A Minibinder Against a Hemerythrin-like Domain-Containing Protein: A Case Study in Molecular Recognition

The target is a hemerythrin-like domain-containing protein from Aurantimonadaceae.

Target sequence: MTFQPGSPSPAEAAPQPETEAEAGAAVIVLRPETSPPVPPRTTSETTREPRQSGVAGELLRQLEVQRRLCTALEAIADALPDNLDTQHTLHVARLIGPTIRRAHAFEEQTVFPLLKAHFAARPELTTTLERLHFEHWEDESFAEELAEKLVDAVMRVATRRRDARPKARPAARFAAIGPAHAPSADGSRAQSDPLAEALGYMLRGFFEGLRRHIAFEEEHLVPLLATAGQGRVTP

Starting binder sequence: DLLDFFRSSDRDEIAAFLAGMPPSEIVDLLLDPEIYRLFKEWLRDYFAHDPDDREYEEKFRSILRQHRFYRYRA

Predicted starting complex, target first:
Amino acid sequence: MTFQPGSPSPAEAAPQPETEAEAGAAVIVLRPETSPPVPPRTTSETTREPRQSGVAGELLRQLEVQRRLCTALEAIADALPDNLDTQHTLHVARLIGPTIRRAHAFEEQTVFPLLKAHFAARPELTTTLERLHFEHWEDESFAEELAEKLVDAVMRVATRRRDARPKARPAARFAAIGPAHAPSADGSRAQSDPLAEALGYMLRGFFEGLRRHIAFEEEHLVPLLATAGQGRVTP
Amino acid sequence: DLLDFFRSSDRDEIAAFLAGMPPSEIVDLLLDPEIYRLFKEWLRDYFAHDPDDREYEEKFRSILRQHRFYRYRA
């Protein structure tokens, strides 16, 4: 039996993200997600929308922000090792945690209690929400680590770019001693970059897991919120 | 059998077992995907019942961080 915890698992309805953190920061995510004023709502909205329909709309908005984050992380992973936009990467790194913590806080403080109250007779829902809560914790921890690794990668790229400026030494004299064979892999700045390769896998593990998490919430929680808004949660 | 232990033991028995192990040994156990799944189920249940133990939370955050390192470098 082959144990490969880093291997792609079989597809499962709700992947287990591996991050955890606490939110609280104001979210300035990717700037492009700051949307223009909402399109005109349906005509003649003289009253406020019911809070439950506003909850589903806000959830959908938070899921979209996270989807855009995943796209940005995927672009960073695709740019490794040598095509990294260092300033953009630092910007995205700062936003990973706050983006998911804002969504998680909304879900934990508003969405989950609403669903628990309205669907109290469905024990599988409680189990599902506990799993989603744990995934939030895992993803926040993963986001924190990923931000650190992205900063480290930016610093390594900056060092490599500085070191690639005009070389002044006649390195051929040293090369004549060792390079005729498989030279040591100690020249990590050469062709392979194992730290960049590991970071690429971490990025993909994170954003693929997050994509599955938010797809699950869109498929399964959004309809329940719409039902709760129709079904009367009148105390 | 470790699988049987995770499946049949209550939350506190598993906590006591894991409390006596260094994090690196726990990470090694988690290389088995089924143990990993059961561990995460246990941790989720522990979290739901005793969420305020910061030392224990930090231990398991560290374990999951080390497991991610192994998982994504292999």

All structures here are computed models, and each change in binding was judged by a structure prediction model's confidence in the interface, not by a laboratory measurement.

1. The first variant carried the edit R61->K, in helix 5 of the binder. It was computed to be favorable, and K61 entered the current lead. R61 had packed against W137 and S141 of the target. K61 kept both neighbors and added a salt bridge to the target's E144, while the whole pose shifted somewhat. The positive charge was preserved, and the new ionic contact probably contributed to the gain.

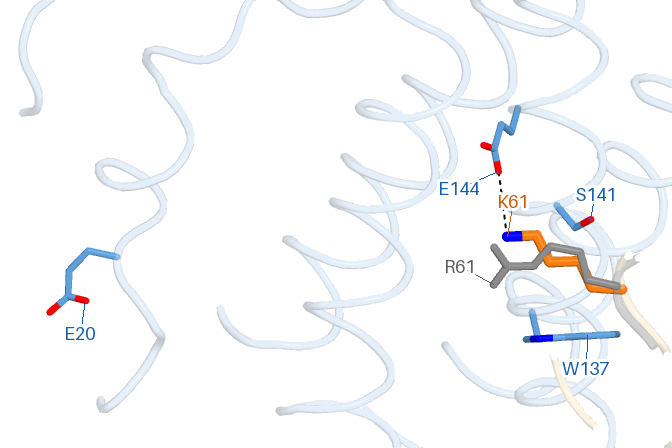
Close-up of the edit R61->K, with the old side chain in gray, the new one in orange and target residues E20, W137, S141 and E144 in blue. These views use one predicted model apiece and draw its polar contacts as dashes; some don't hold up in repeat predictions, and the text doesn't count them.

2. Next came R65->K, one helical turn further along helix 5. This edit was computed to be unfavorable, so R65 stayed. In the current lead, R65 packed on the target's E145 and formed a salt bridge with E148, with the like-charged K149 close by. K65 held on to both glutamate contacts and was no longer listed near K149. The contacts therefore do not explain the loss; they show only that keeping the charge was not enough.

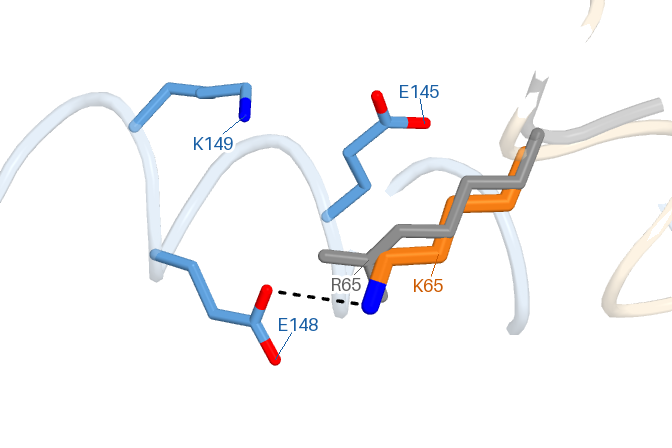
Close-up of the edit R65->K, with target residues E145, E148 and K149.

3. The same binder position was then given an aromatic side chain, R65->Y. The result was computed to be strongly unfavorable, and the current lead was unchanged. The model found no binding pose it could trust, so there are no new contacts to compare. Tyrosine is neutral at ordinary pH and cannot replace arginine's salt bridge to the target's E148, which is a likely reason for the collapse.

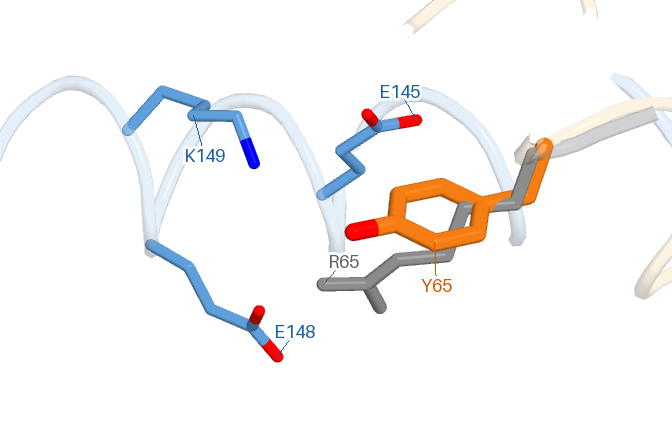
Close-up of the edit R65->Y, the variant laid onto the earlier design's pose, with target residues E145, E148 and K149.

4. F60->N, also in helix 5, replaced a large hydrophobic side chain with a small polar one. It was computed to be strongly unfavorable and was not kept. F60 had only a marginal contact with the target's W137, yet no reliable pose survived its removal. So little lost contact cannot account for so large an effect; F60 may matter more to the binder's own packing than to the interface.

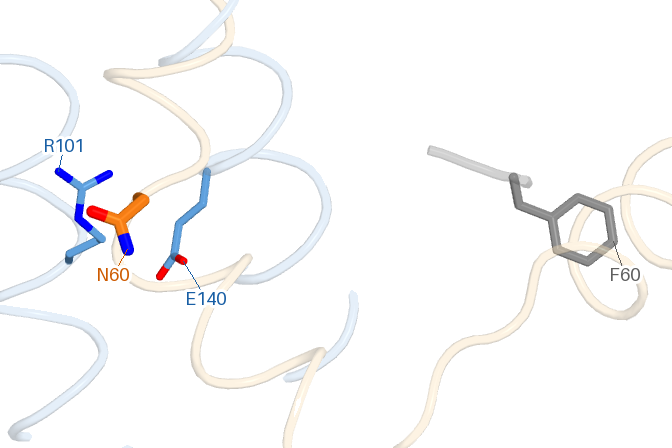
Close-up of the edit F60->N, the variant laid onto the earlier design's pose, with target residues R101 and E140.

5. In helix 5, E57->Q exchanged an acid for its neutral counterpart of similar size. It was computed to be favorable, and Q57 joined the current lead. The contacts alone would not have suggested this: E57 had packed on the target's W137 and hydrogen-bonded to it, whereas Q57 only grazed that residue. Removing a negative charge near a target surface rich in glutamates may have helped.

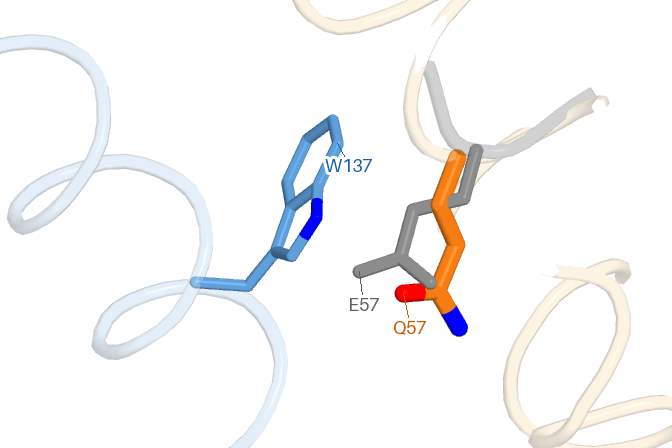
Close-up of the edit E57->Q, the old binder laid onto the new pose, with target residue W137.

6. Two edits were combined in the next variant: F47->V in helix 4 and R65->Y in helix 5. Together they were computed to be strongly unfavorable, and the current lead stood. F47 had packed on the target's F134 and W137, and R65 had paired with E148; with both replaced, the model gave no dependable pose. Since R65->Y had already failed alone, it may account for the result, and the effect of F47->V remains unknown.

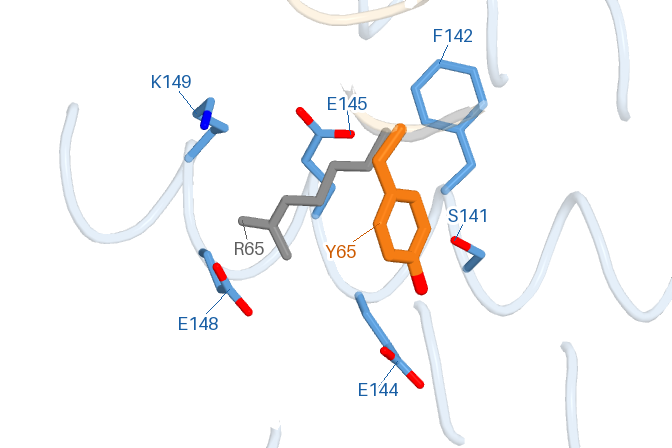
Close-up of the edit R65->Y from the double variant, laid onto the earlier design's pose, with target residues S141, F142, E144, E145, E148 and K149.

7. K61->W put a bulky aromatic ring in helix 5 where a lysine had been. The outcome was computed to be strongly unfavorable, and K61 remained. K61 packed on the target's W137 and S141, but once tryptophan took its place the predicted complex was no longer defined. The edit removed a positive charge and added bulk, and either could be to blame.

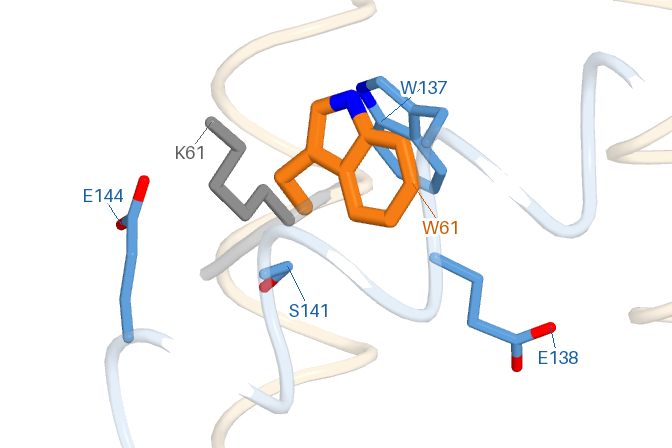
Close-up of the edit K61->W, the variant laid onto the earlier design's pose, with target residues W137, E138, S141 and E144.

8. Moving to helix 4, K40->Y was computed to be strongly unfavorable, and the current lead did not change. K40 did two jobs there, packing against the target's F134 and forming a salt bridge with E138. Tyrosine could in principle still pack on an aromatic neighbor, but it carries no charge to pair with E138. That loss probably weighed heavily, although without a trustworthy pose the contacts cannot confirm it.

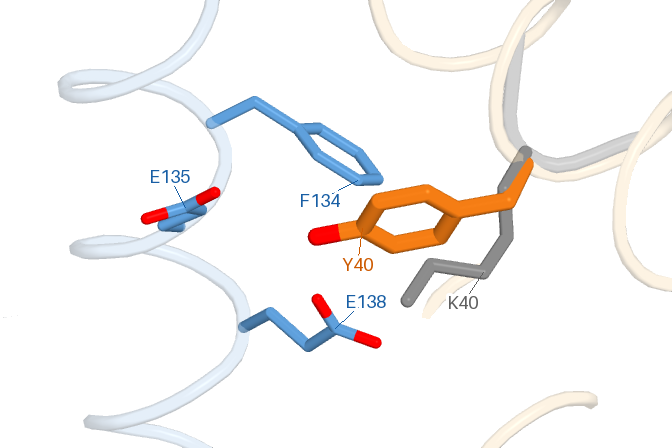
Close-up of the edit K40->Y, the variant laid onto the earlier design's pose, with target residues F134, E135 and E138.

9. Near the end of helix 5, Y72->H was computed to be unfavorable, so Y72 was retained. Y72 packed on four target residues: F142, Y201, M202 and G205. H72 kept only Y201. Histidine is aromatic too, but smaller and more polar, which fits the shrinking of this mostly nonpolar contact.

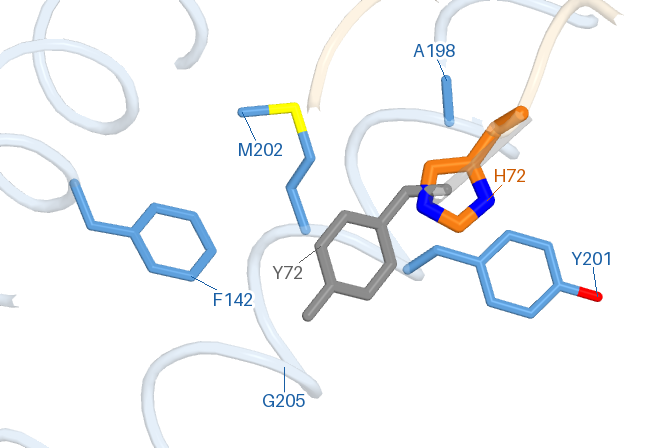
Close-up of the edit Y72->H, with target residues F142, A198, Y201, M202 and G205.

10. The next variant joined Q57->G and K61->D, both in helix 5. The pair was computed to be strongly unfavorable and was dropped. Q57 had touched the target's W137 only lightly, while K61 had packed on W137 and S141; neither new residue was placed with any certainty. Aspartate reverses the charge at position 61, near target glutamates, and glycine tends to loosen a helix. Either could have done the damage, and the variant does not separate them.

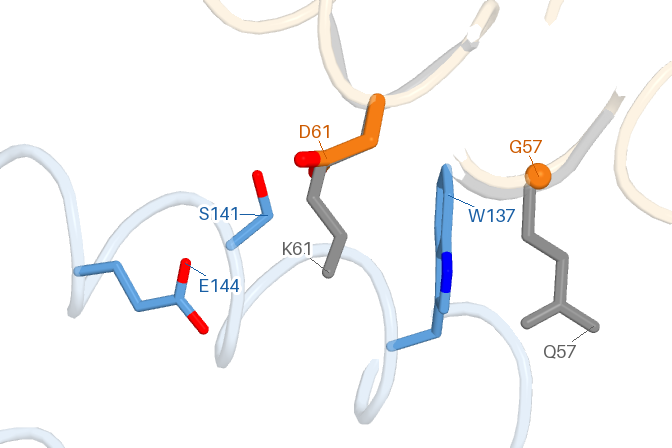
Close-up of the edits K61->D and Q57->G, the variant laid onto the earlier design's pose, with target residues W137, S141 and E144.

11. F47->L, in helix 4, traded an aromatic side chain for a smaller aliphatic one. It was computed to be favorable, and L47 entered the current lead. Both side chains packed on the same target residues, F134 and W137. The one listed gain lay elsewhere, where the binder's Q57 now hydrogen-bonded to W137. The smaller leucine may have let the helices settle more comfortably, though the contacts do not prove it.

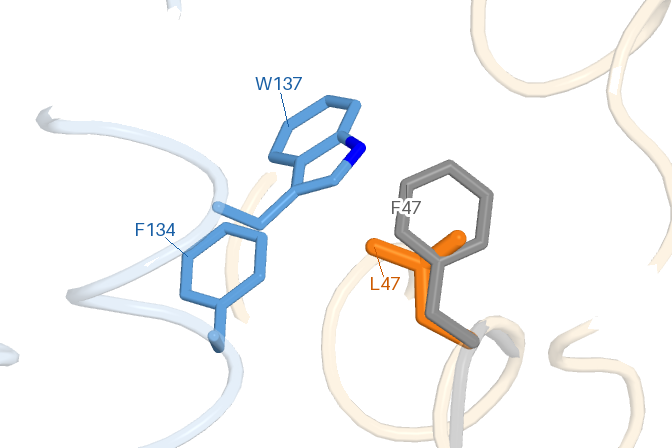
Close-up of the edit F47->L, the old binder laid onto the new pose, with target residues F134 and W137.

12. Another double variant brought together E55->A and F69->E, both in helix 5. The combination was computed to be favorable, and both edits were carried forward. Neither E55 nor A55 had a steady contact with the target. F69 had none either, but E69 packed on the target's K149 and formed a salt bridge with it, despite the like-charged E145 nearby. The pose also shifted. The new salt bridge is a plausible source of the gain, but the edits were never tested apart.

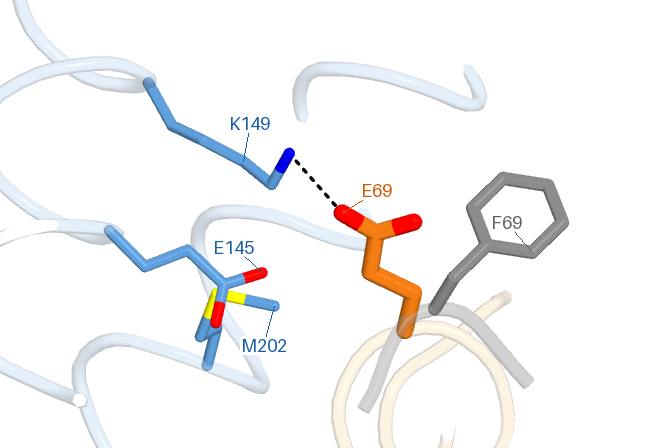
Close-up of the edit F69->E, with target residues E145, K149 and M202.

13. K40->R returned to helix 4 with a change that kept the positive charge. It was computed to be neutral, and K40 stayed in the current lead. Like K40, R40 packed on the target's F134 and formed a salt bridge with E138. With charge and contacts both conserved, an unchanged prediction is what one would expect.

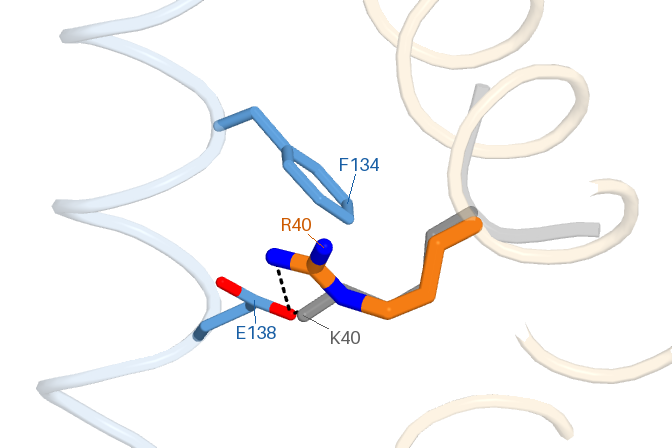
Close-up of the edit K40->R, with target residues F134 and E138.

14. A74->F enlarged the binder's last residue, which lies in a loop. This too was computed to make no real difference, and A74 was kept. A74 had touched only the target's E197, whereas F74 packed on K149, L195, A198, L199 and M202. As the pose shifted, E69 gained packing on E145, but R68 lost its hydrogen bond to S141. That loss may have offset the wider hydrophobic contact.

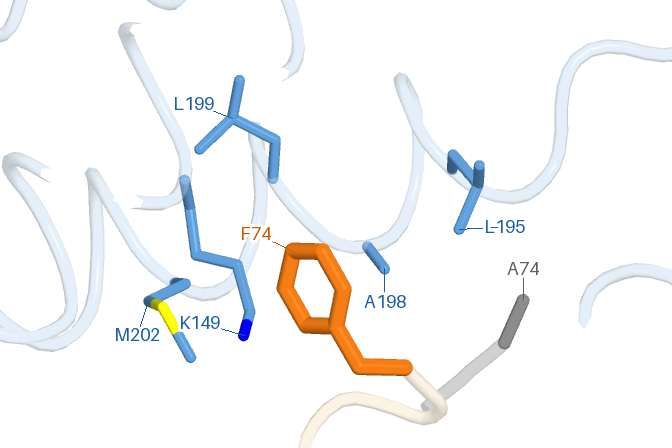
Close-up of the edit A74->F, the old binder laid onto the new pose, with target residues K149, L195, A198, L199 and M202.

15. L43->K and A48->L, both in helix 4, were made together. The variant was computed to be strongly unfavorable, and the current lead was left as it was. L43 had packed on the target's F134 and W137, and A48 on E130; afterwards no confident placement remained. Putting a charge where leucine had met two aromatic residues is a likely fault, but the extra bulk at position 48 cannot be excluded.

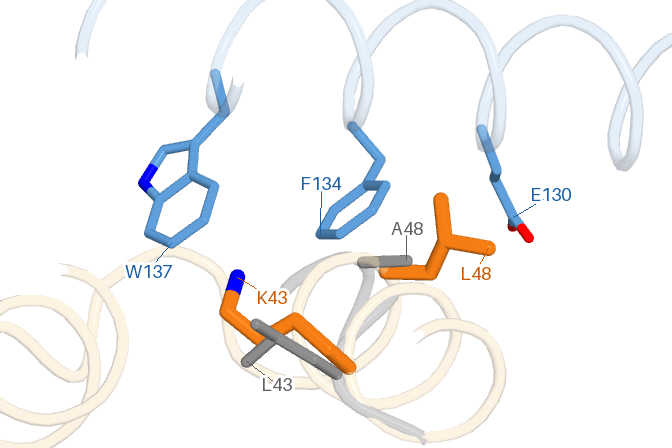
Close-up of the edits A48->L and L43->K, the variant laid onto the earlier design's pose, with target residues E130, F134 and W137.

The best design overall was therefore the one reached with E55->A and F69->E, which also carried R61->K, E57->Q and F47->L. Its binding was predicted to be far better than that of the starting design.

Final binder sequence: DLLDFFRSSDRDEIAAFLAGMPPSEIVDLLLDPEIYRLFKEWLRDYLAHDPDDRAYQEKFKSILRQHREYRYRA

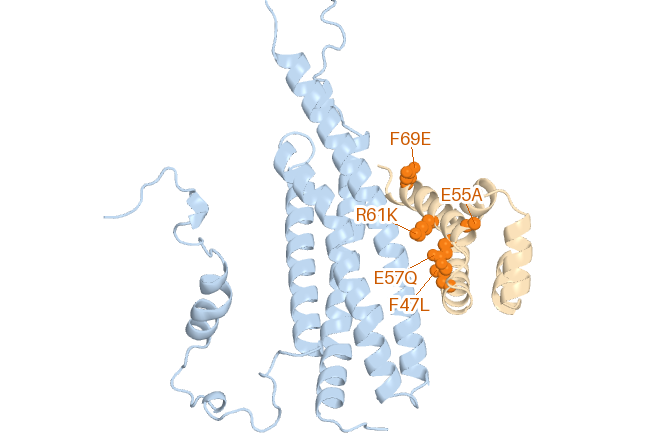
The whole final complex, with the target in pale blue, the binder in pale orange and the side chains that differ from the start as orange spheres.

What this target wants from a binder, as far as the predictions go, is a greasy contact flanked by well-placed charges. In helix 4, L43 and L47 face the target's F134 and W137. Leucine was favored over phenylalanine at 47, and the failed double variant hints that 43 should stay hydrophobic and 48 small. Position 40 needs a positive charge for E138, and lysine and arginine served equally well. In helix 5, position 65 favors arginine specifically, beside E145 and E148. Position 61 favors lysine over arginine, while tryptophan failed there, as did aspartate in a paired edit. Glutamine suits position 57 better than glutamate, and Y72 should keep its broad aromatic contact with Y201, M202 and G205. A glutamate at 69 can pair with K149, though its benefit was never separated from that of A55. The predictions also advise against replacing F60 with a polar residue, slight as its target contact is, and against expecting added contact at the binder's end to improve the result by itself.